Engineer: How does a binder grip a surface that mixes long, positively charged arginines with small alanines and a serine? That is the problem at this site on a TNase-like domain-containing protein from Burkholderiales, and our starting point is a 73-residue minibinder.

The target sequence is: MTAFKIAIFLIAASAHPAWAESMKVTRVTDGDTLWVRPAGGGKPVKLRVAGIDAPEICQAGGRAARAALASRVARRTVVVRTHRHDDYGRAVATVHLGGEDMAGWMVAQGHAWSDRYGREGGPYLKLQAQARSAQRGLFADPQALPPRLFRKQHGACHP

The starting binder is: EEEEETEEEREEEMIDEERFNDFMELVLEELRLRGFSEEEIEKMTPEEMIRKAAELLGLDEEFYAPFLEYLRR

The predicted pose of the binder on its target:
Amino acid sequence: MTAFKIAIFLIAASAHPAWAESMKVTRVTDGDTLWVRPAGGGKPVKLRVAGIDAPEICQAGGRAARAALASRVARRTVVVRTHRHDDYGRAVATVHLGGEDMAGWMVAQGHAWSDRYGREGGPYLKLQAQARSAQRGLFADPQALPPRLFRKQHGACHP
Amino acid sequence: EEEEETEEEREEEMIDEERFNDFMELVLEELRLRGFSEEEIEKMTPEEMIRKAAELLGLDEEFYAPFLEYLRR
């Protein structure tokens, strides 16, 4: 009887799409990238915050975005839900601090754009519209360059 | 399903020494990038450093106010 190891197969394949992990933030690299370590110990993991695109660290607003995120999350324990890994080995994840969605908070504060695969859109458009209407951060400057265009014009930042 | 948000870890807003020191590294980095010499920085109080870096970064007070409160403890 092939006992449906397939049942295990189905469950295992999608068993933890909502796998939430408590992780300590050990470094904030820029406004949408940070390093975390599992609360129970283990290797550090590089996270890409899902759903937003923050200015590159060498781009106007980039250091401000890093400072804004770090002011909230550095050295704190966050809840991380990993959706996938990208081509650079980063965990693409949602990040919550005390129940607050940090991606949404970054957009609401004007330190990141709502993002859908490098283009306008994505899950935080309402927050972005509110931040833009209030002229917060990046949205006070109508000439602020989306990170996608910055990368196209200037390439990657060099630390 | 309806308890998803209640399972997320709640976290204190308090600043401790480790968090303060991490924030100060960002403050110092900004001052150096903006051309402050080590001698100039050495003459500044931590509050002056924070306020100047925040001004240069364009950060609203809400982002750094907790770190100023730490200095007053």
């Amino acid at each position: 009887m092939t006992a449906f190891k397939i049942a295990i197969f189905l469950i295992a394949a999608s068993a933890h799409p909502a796998w939430a992990e408590s992780m300590k933030v050990t470094r904030v690299t820029d406004g949408d990238t940070l390093w975390v370590r599992p609360a129970g110990g283990g290797k550090p993991v590089k996270l890409r915050v899902a759903g937003i695109d923050a200015p590159e660290i060498c781009q106007a607003g980039g250091r401000a975005a890093r400072a804004a995120l770090a002011s909230r999350v550095a050295r704190r324990t966050v809840v991380v839900r990993t959706h996938r890994h990208d081509d650079y080995g980063r965990a693409v994840a949602t990040v919550h601090l005390g129940g607050e969605d940090m991606a949404g908070w970054m957009v609401a504060q004007g330190h990141a754009w709502s993002d859908r695969y490098g283009r306008e859109g994505g899950p935080y458009l309402k927050l972005q519209a509110q931040a833009r209407s209030a002229q917060r951060g990046l949205f006070a400057d109508p000439q602020a360059l989306p990170p996608r265009l910055f990368r196209k014009q200037h390439g990657a930042c060099h630390p | 399903e309806e308890e998803e948000e209640t399972e997320e870890e709640r976290e204190e807003e308090m600043i401790d020494e480790e968090r303060f020191n991490d924030f100060m590294e960002l403050v110092l980095e900004e001052l150096r990038l903006r051309g402050f010499s080590e001698e100039e920085i050495e003459k500044m109080t931590p509050e002056e450093m924070i306020r100047k870096a925040a001004e240069l970064l364009g950060l609203d007070e809400e982002f750094y106010a907790p770190f100023l409160e730490y200095l007053r403890r």

Analyst: All the structures and binding effects here are computed, not measured, and may be mistaken. In the starting model, the binder's first helix lays acidic side chains along target Lys24, Arg63, Arg66, Arg75 and Arg76. Leucines and phenylalanines from several parts of the binder cover the target helix that carries Ala64, Ala67, Ala68 and Ser71. Each mutant is compared with its parent, the best design up to that point.

Engineer: What does E4W do, in the loop near the binder's N-terminus?

Analyst: Predicted affinity is essentially unchanged. Neither glutamate nor tryptophan keeps a contact with the target from here, which probably explains why such different chemistry matters so little. The starting design remains the parent.

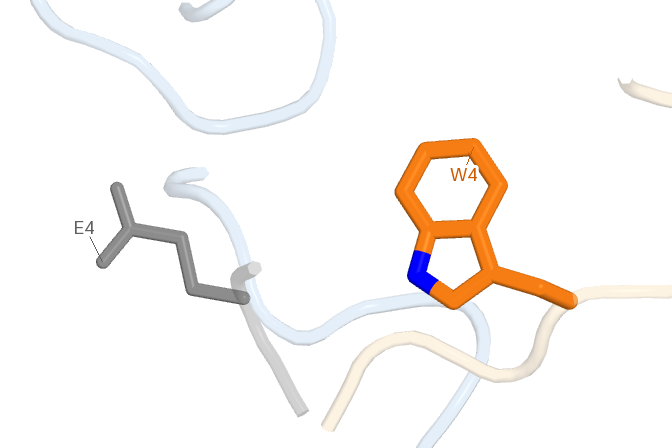
E4W, with no target residue near enough to draw; close-ups show the old side chain in gray, the new one in orange and any target residues in blue. The close-ups each come from a single predicted structure, whose polar contacts are dashed; the discussion ignores those that don't recur across predictions.

Engineer: And I15E, in the first helix?

Analyst: It is expected to help. Binder Ile15 has no lasting contact, whereas Glu15 lies against target Arg75 and forms a salt bridge with Arg76. Binder Glu18 loses its bridge to Arg75, but giving an idle position a complementary charge appears to outweigh that. This mutant becomes the parent.

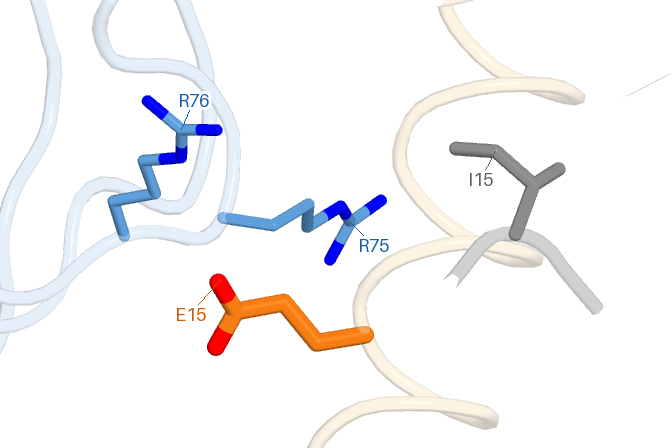
I15E beside target Arg75 and Arg76.

Engineer: How about E29V, further along that helix?

Analyst: That is a large predicted loss. Binder Glu29 pairs with target Arg66, and valine has neither the charge nor the reach to do so. Its branched side chain is also less suited to a helix. The mutant has no reliable placement on the target, so both explanations are inferences. Glu29 stays.

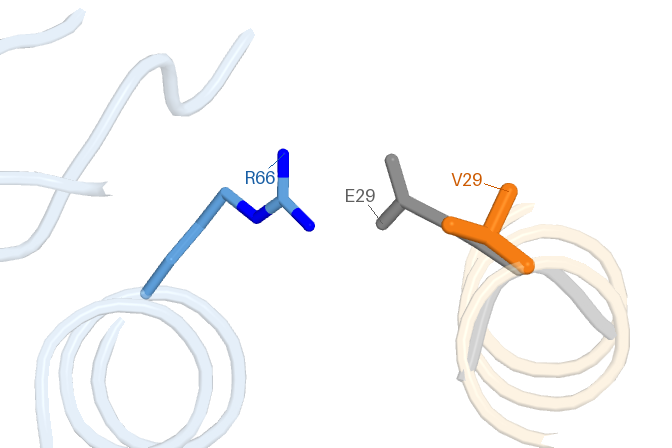
E29V overlaid on the parent's pose, with target Arg66.

Engineer: What happens with F67N, in the fourth helix?

Analyst: Predicted affinity decreases sharply. Binder Phe67 rests on target Ser71, while Asn67 finds no steady partner. The first helix changes too: binder Arg19 loses its hydrogen bonds to the backbone of target Ser71 and Ala74, and Glu15 comes off target Arg75, although Glu18 regains its bridge there. A polar amide at this position may unsettle how the whole binder sits. The parent keeps Phe67.

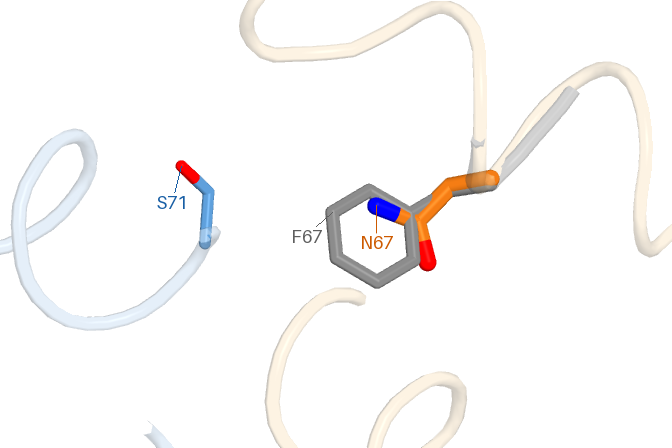
F67N beside target Ser71.

Engineer: Back in the first helix, what about E30Y?

Analyst: It scores far below the parent and is set aside. Binder Glu30 makes a salt bridge with target Arg63. An aromatic ring can in principle stack against arginine, but this mutant yields no trustworthy complex. Lost charge, added bulk or both could be responsible.

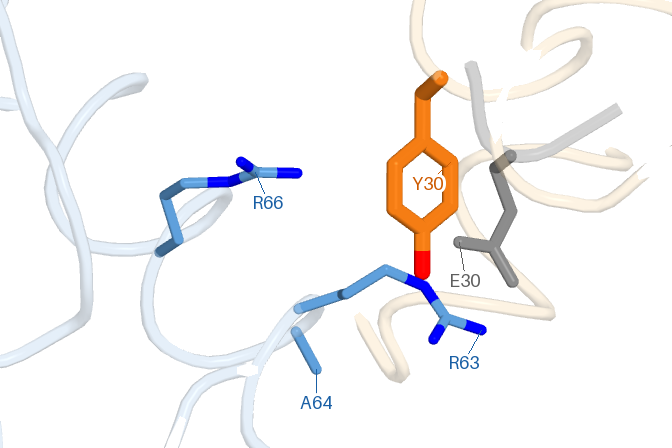
E30Y overlaid on the parent's pose, with target Arg63, Ala64 and Arg66.

Engineer: And L59W, in the loop after the third helix?

Analyst: It is expected to hurt badly. Binder Leu59 sits against target Ala64, whose lone methyl group lets the two proteins approach closely. With tryptophan, the binder's position becomes uncertain, plausibly because the double ring does not fit that space. Leu59 is retained.

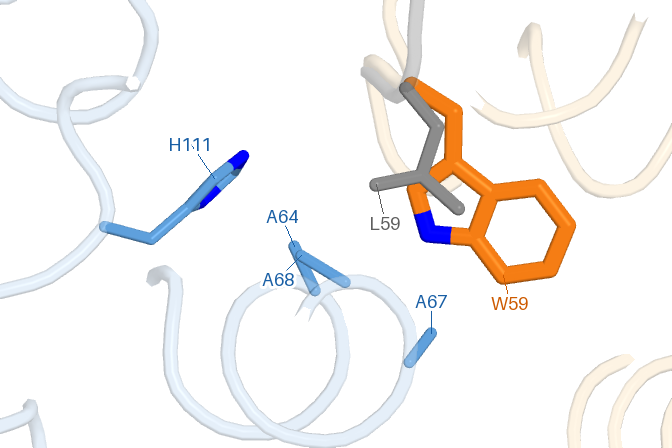
L59W overlaid on the parent's pose, with target Ala64, Ala67, Ala68 and His111.

Engineer: What does L57Y do, in the third helix itself?

Analyst: It brings a large predicted loss, so the parent stands. Binder Leu57 nestles against target Arg63 and Ala64, a reminder that an arginine's hydrocarbon stem offers nonpolar surface. The tyrosine mutant has no dependable binding mode. From this mutation alone, either the ring or its hydroxyl could be the trouble.

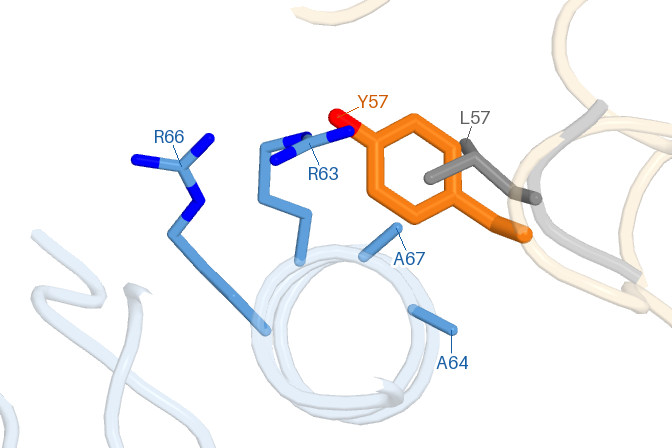
L57Y overlaid on the parent's pose, with target Arg63, Ala64, Arg66 and Ala67.

Engineer: Then what about L57F, the ring without the hydroxyl?

Analyst: It also scores far below the parent, again without a clear placement. The hydroxyl cannot be the whole explanation. More likely, the surface at target Arg63 and Ala64 suits a compact aliphatic group better than a broad, rigid ring. Leu57 stays.

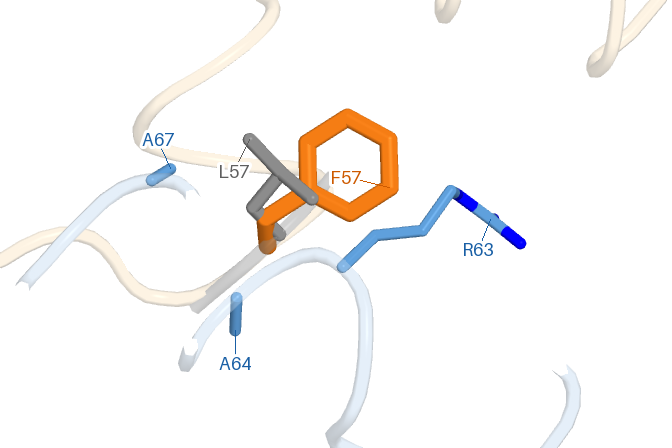
L57F overlaid on the parent's pose, with target Arg63, Ala64 and Ala67.

Engineer: How does E15D fare, in the first helix?

Analyst: Predicted affinity decreases steeply. Binder Glu15 touches target Arg75 and bridges to Arg76, but with aspartate the complex cannot be modelled with confidence. The charge is the same, so I suspect the shorter reach or aspartate's weaker preference for helices. A missing bridge alone hardly explains it, since the starting isoleucine has none either. We keep Glu15.

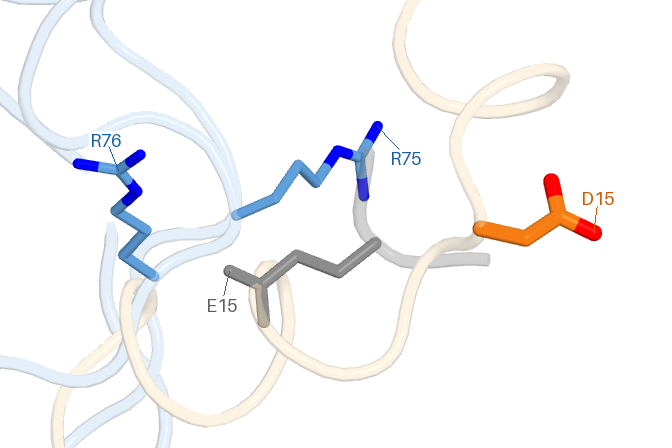
E15D overlaid on the parent's pose, with target Arg75 and Arg76.

Engineer: And L26E, which adds an acid to that helix?

Analyst: That is expected to hurt a great deal. Binder Leu26 lies across target Arg66 and Ala67, and the mutant has no convincing docked arrangement. Despite the nearby arginine, this seems to be a spot for nonpolar packing, where a carboxylate would shed water without enough compensation. Leu26 remains.

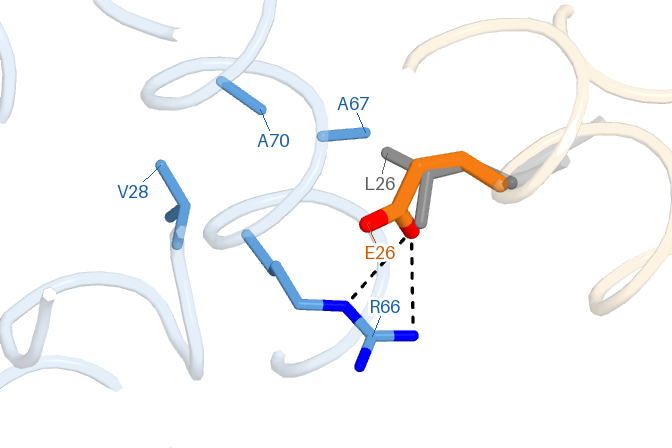
L26E with target Val28, Arg66, Ala67 and Ala70.

Engineer: What about F63I, in the fourth helix?

Analyst: It gives a predicted gain. In the parent, binder Phe63 contacts target Ala68, Trp105, Gln109 and His111. Ile63 keeps Ala68 and Trp105, while binder Phe23 now reaches target Ser71 and Glu15 leaves target Arg75. The smaller side chain may let neighboring parts of the binder settle better, even though it touches less itself. The new parent carries I15E+F63I.

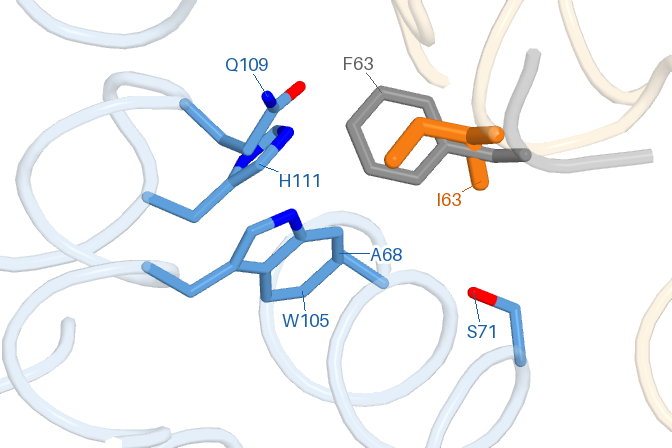
F63I with target Ala68, Ser71, Trp105, Gln109 and His111.

Engineer: What does D60W do, in the loop before that helix?

Analyst: It scores below the parent. There, binder Asp60 forms a salt bridge with target Arg136. Trp60 still leans on that arginine, but the contact apparently does not repay the lost charge pairing. Asp60 is kept.

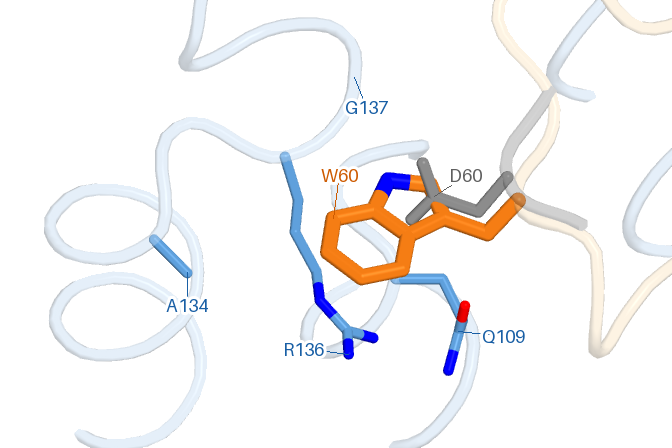
D60W with target Gln109, Ala134, Arg136 and Gly137.

Engineer: And I63V, one carbon smaller at that fourth-helix position?

Analyst: It scores about level with the parent. Valine touches target Ala68 and Trp105 just as isoleucine does, so either branched side chain seems sufficient for this patch. Ile63 carries forward.

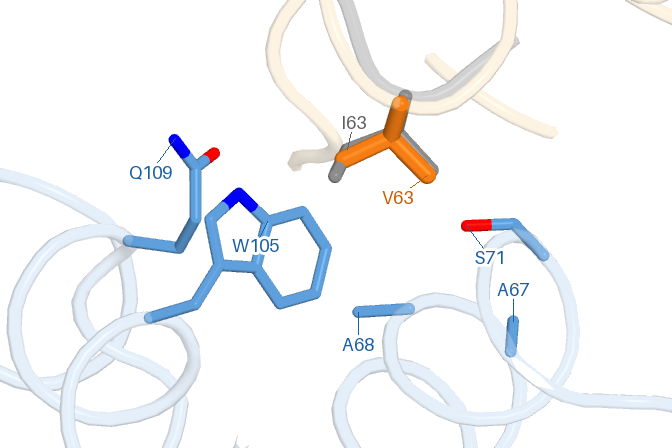
I63V with target Ala67, Ala68, Ser71, Trp105 and Gln109.

Engineer: How about R19T, in the first helix?

Analyst: Predicted affinity increases. Binder Arg19 hydrogen-bonds to the backbone of target Ser71 and Ala74 and lies against Arg75 and Arg76, but its positive charge is close to that of Arg76. Thr19 keeps a bond to the Ala74 backbone, and both touches and hydrogen-bonds to Arg76. Binder Glu15 also gains packing against Arg76 and hydrogen bonds to the backbone and side chain of target Thr77. Removing the repulsion probably helps this network form. The parent is now I15E+R19T+F63I.

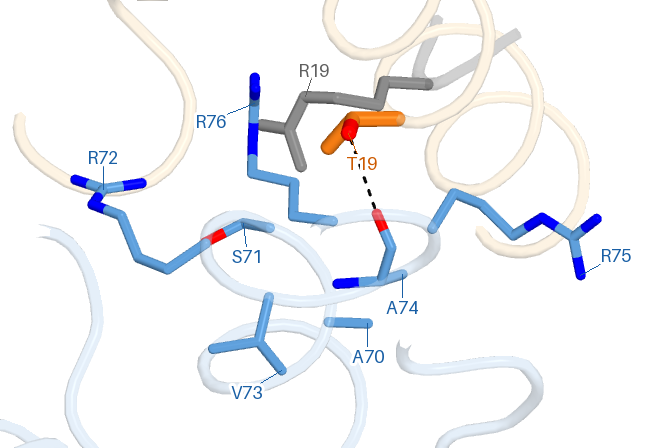
R19T with the target stretch from Ala70 to Arg76.

Engineer: What happens with F67A, in the fourth helix?

Analyst: Predicted affinity holds roughly steady, and Phe67 stays. Binder Ala67 gives up the contact with target Ser71, but the backbone of Ile63 now bonds to that serine. Binder Leu26 and Pro66 also gain contacts with target Arg66 and Arg72, respectively. The ring is therefore dispensable in this parent. The loss with asparagine may reflect its polarity or poor fit in a helix, though the parents differ, which limits the comparison.

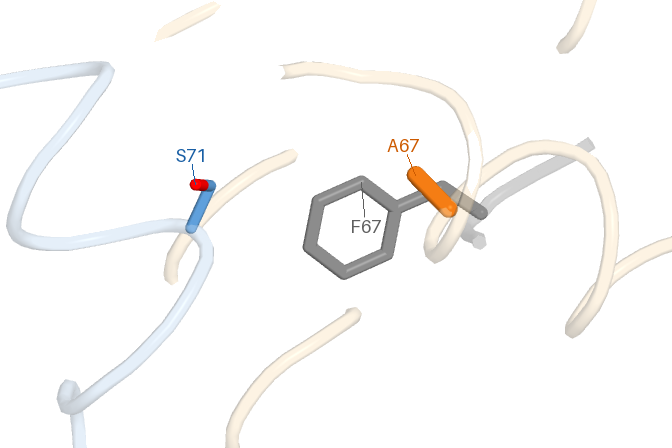
F67A beside target Ser71.

Engineer: And E15V, in the first helix?

Analyst: That is a predicted loss. Valine makes no lasting contact, so Glu15's links to target Arg76 and Thr77 disappear. Binder Asp16 also loses its salt bridge to Arg76, and Thr19 its hydrogen bond and packing there. Glu15 appears to support its neighbors' contacts, and it is retained.

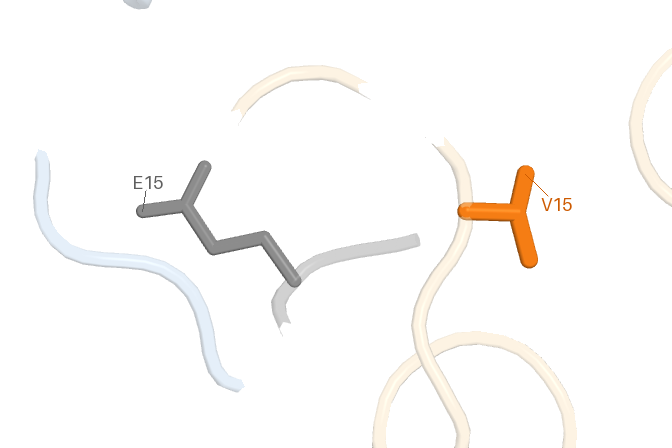
E15V with the parent overlaid on the mutant's pose, and no target residue near enough to draw.

Engineer: What does R34W do, toward the end of that helix?

Analyst: It scores far below the parent. Binder Arg34 sits near the like charge of target Arg63, so removing it might look attractive. Yet Trp34 only grazes Arg63, and the distant bridge from binder Glu15 to target Arg76 is lost. The local contacts do not explain so large a drop. Arg34 stays.

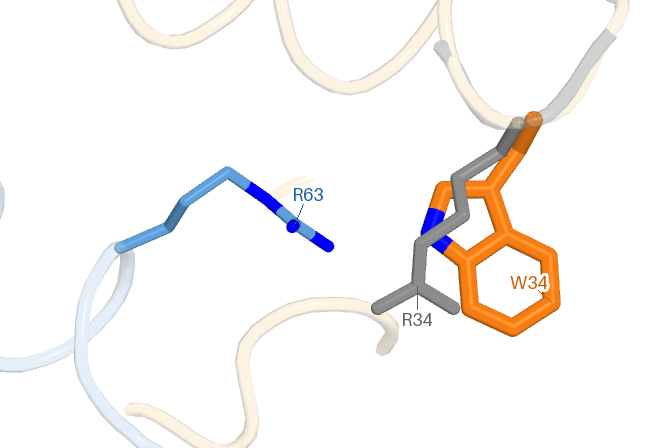
R34W beside target Arg63.

Engineer: How does the loop mutation L59W fare in the current parent?

Analyst: It is again expected to hurt severely. Leucine's contact with target Ala64 gives way to a complex with no well-defined arrangement. The changes at binder positions 19 and 63 apparently make no room for tryptophan, and the parent stands.

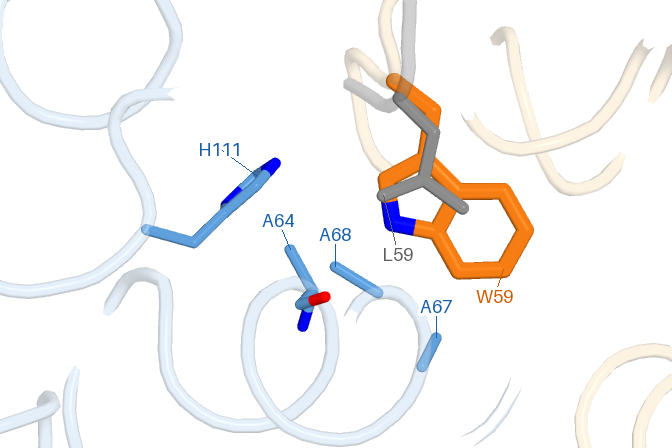
L59W overlaid on the current parent's pose, with target Ala64, Ala67, Ala68 and His111.

Engineer: Which design comes out best overall?

Analyst: The one carrying I15E+R19T+F63I. It scores far above the start, and its interface is predicted with confidence.

Its sequence is: EEEEETEEEREEEMEDEETFNDFMELVLEELRLRGFSEEEIEKMTPEEMIRKAAELLGLDEEIYAPFLEYLRR

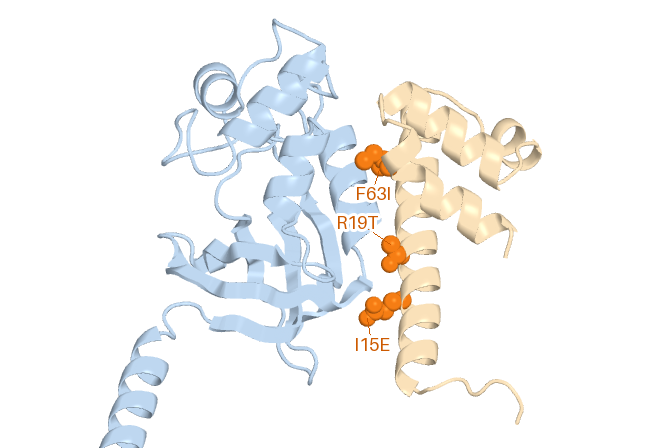
The whole final complex, with the target in pale blue, the binder in pale orange and the side chains changed by I15E+R19T+F63I as orange spheres.

Engineer: So what does this target want from a binder?

Analyst: The predictions favor acids placed to reach particular target arginines: binder Glu15 for Arg76, Glu29 for Arg66 and Glu30 for Arg63. Asp60 is also preferred to tryptophan, although its bridge to target Arg136 is not among the final contacts. At binder position 19, they favor small, neutral, hydrogen-bonding threonine over arginine.

Over the target's alanine-rich helix, they favor modest aliphatic side chains: leucine at binder positions 26, 57 and 59, and isoleucine or valine at 63. Position 67 accepts phenylalanine or alanine.

They argue against aromatic bulk at binder positions 30, 34, 57 and 59, an acid at 26, valine at 29, asparagine at 67, and shortening or neutralizing Glu15. On this positively charged surface, the modelled benefit of an acid depends on where it sits and which acid it is.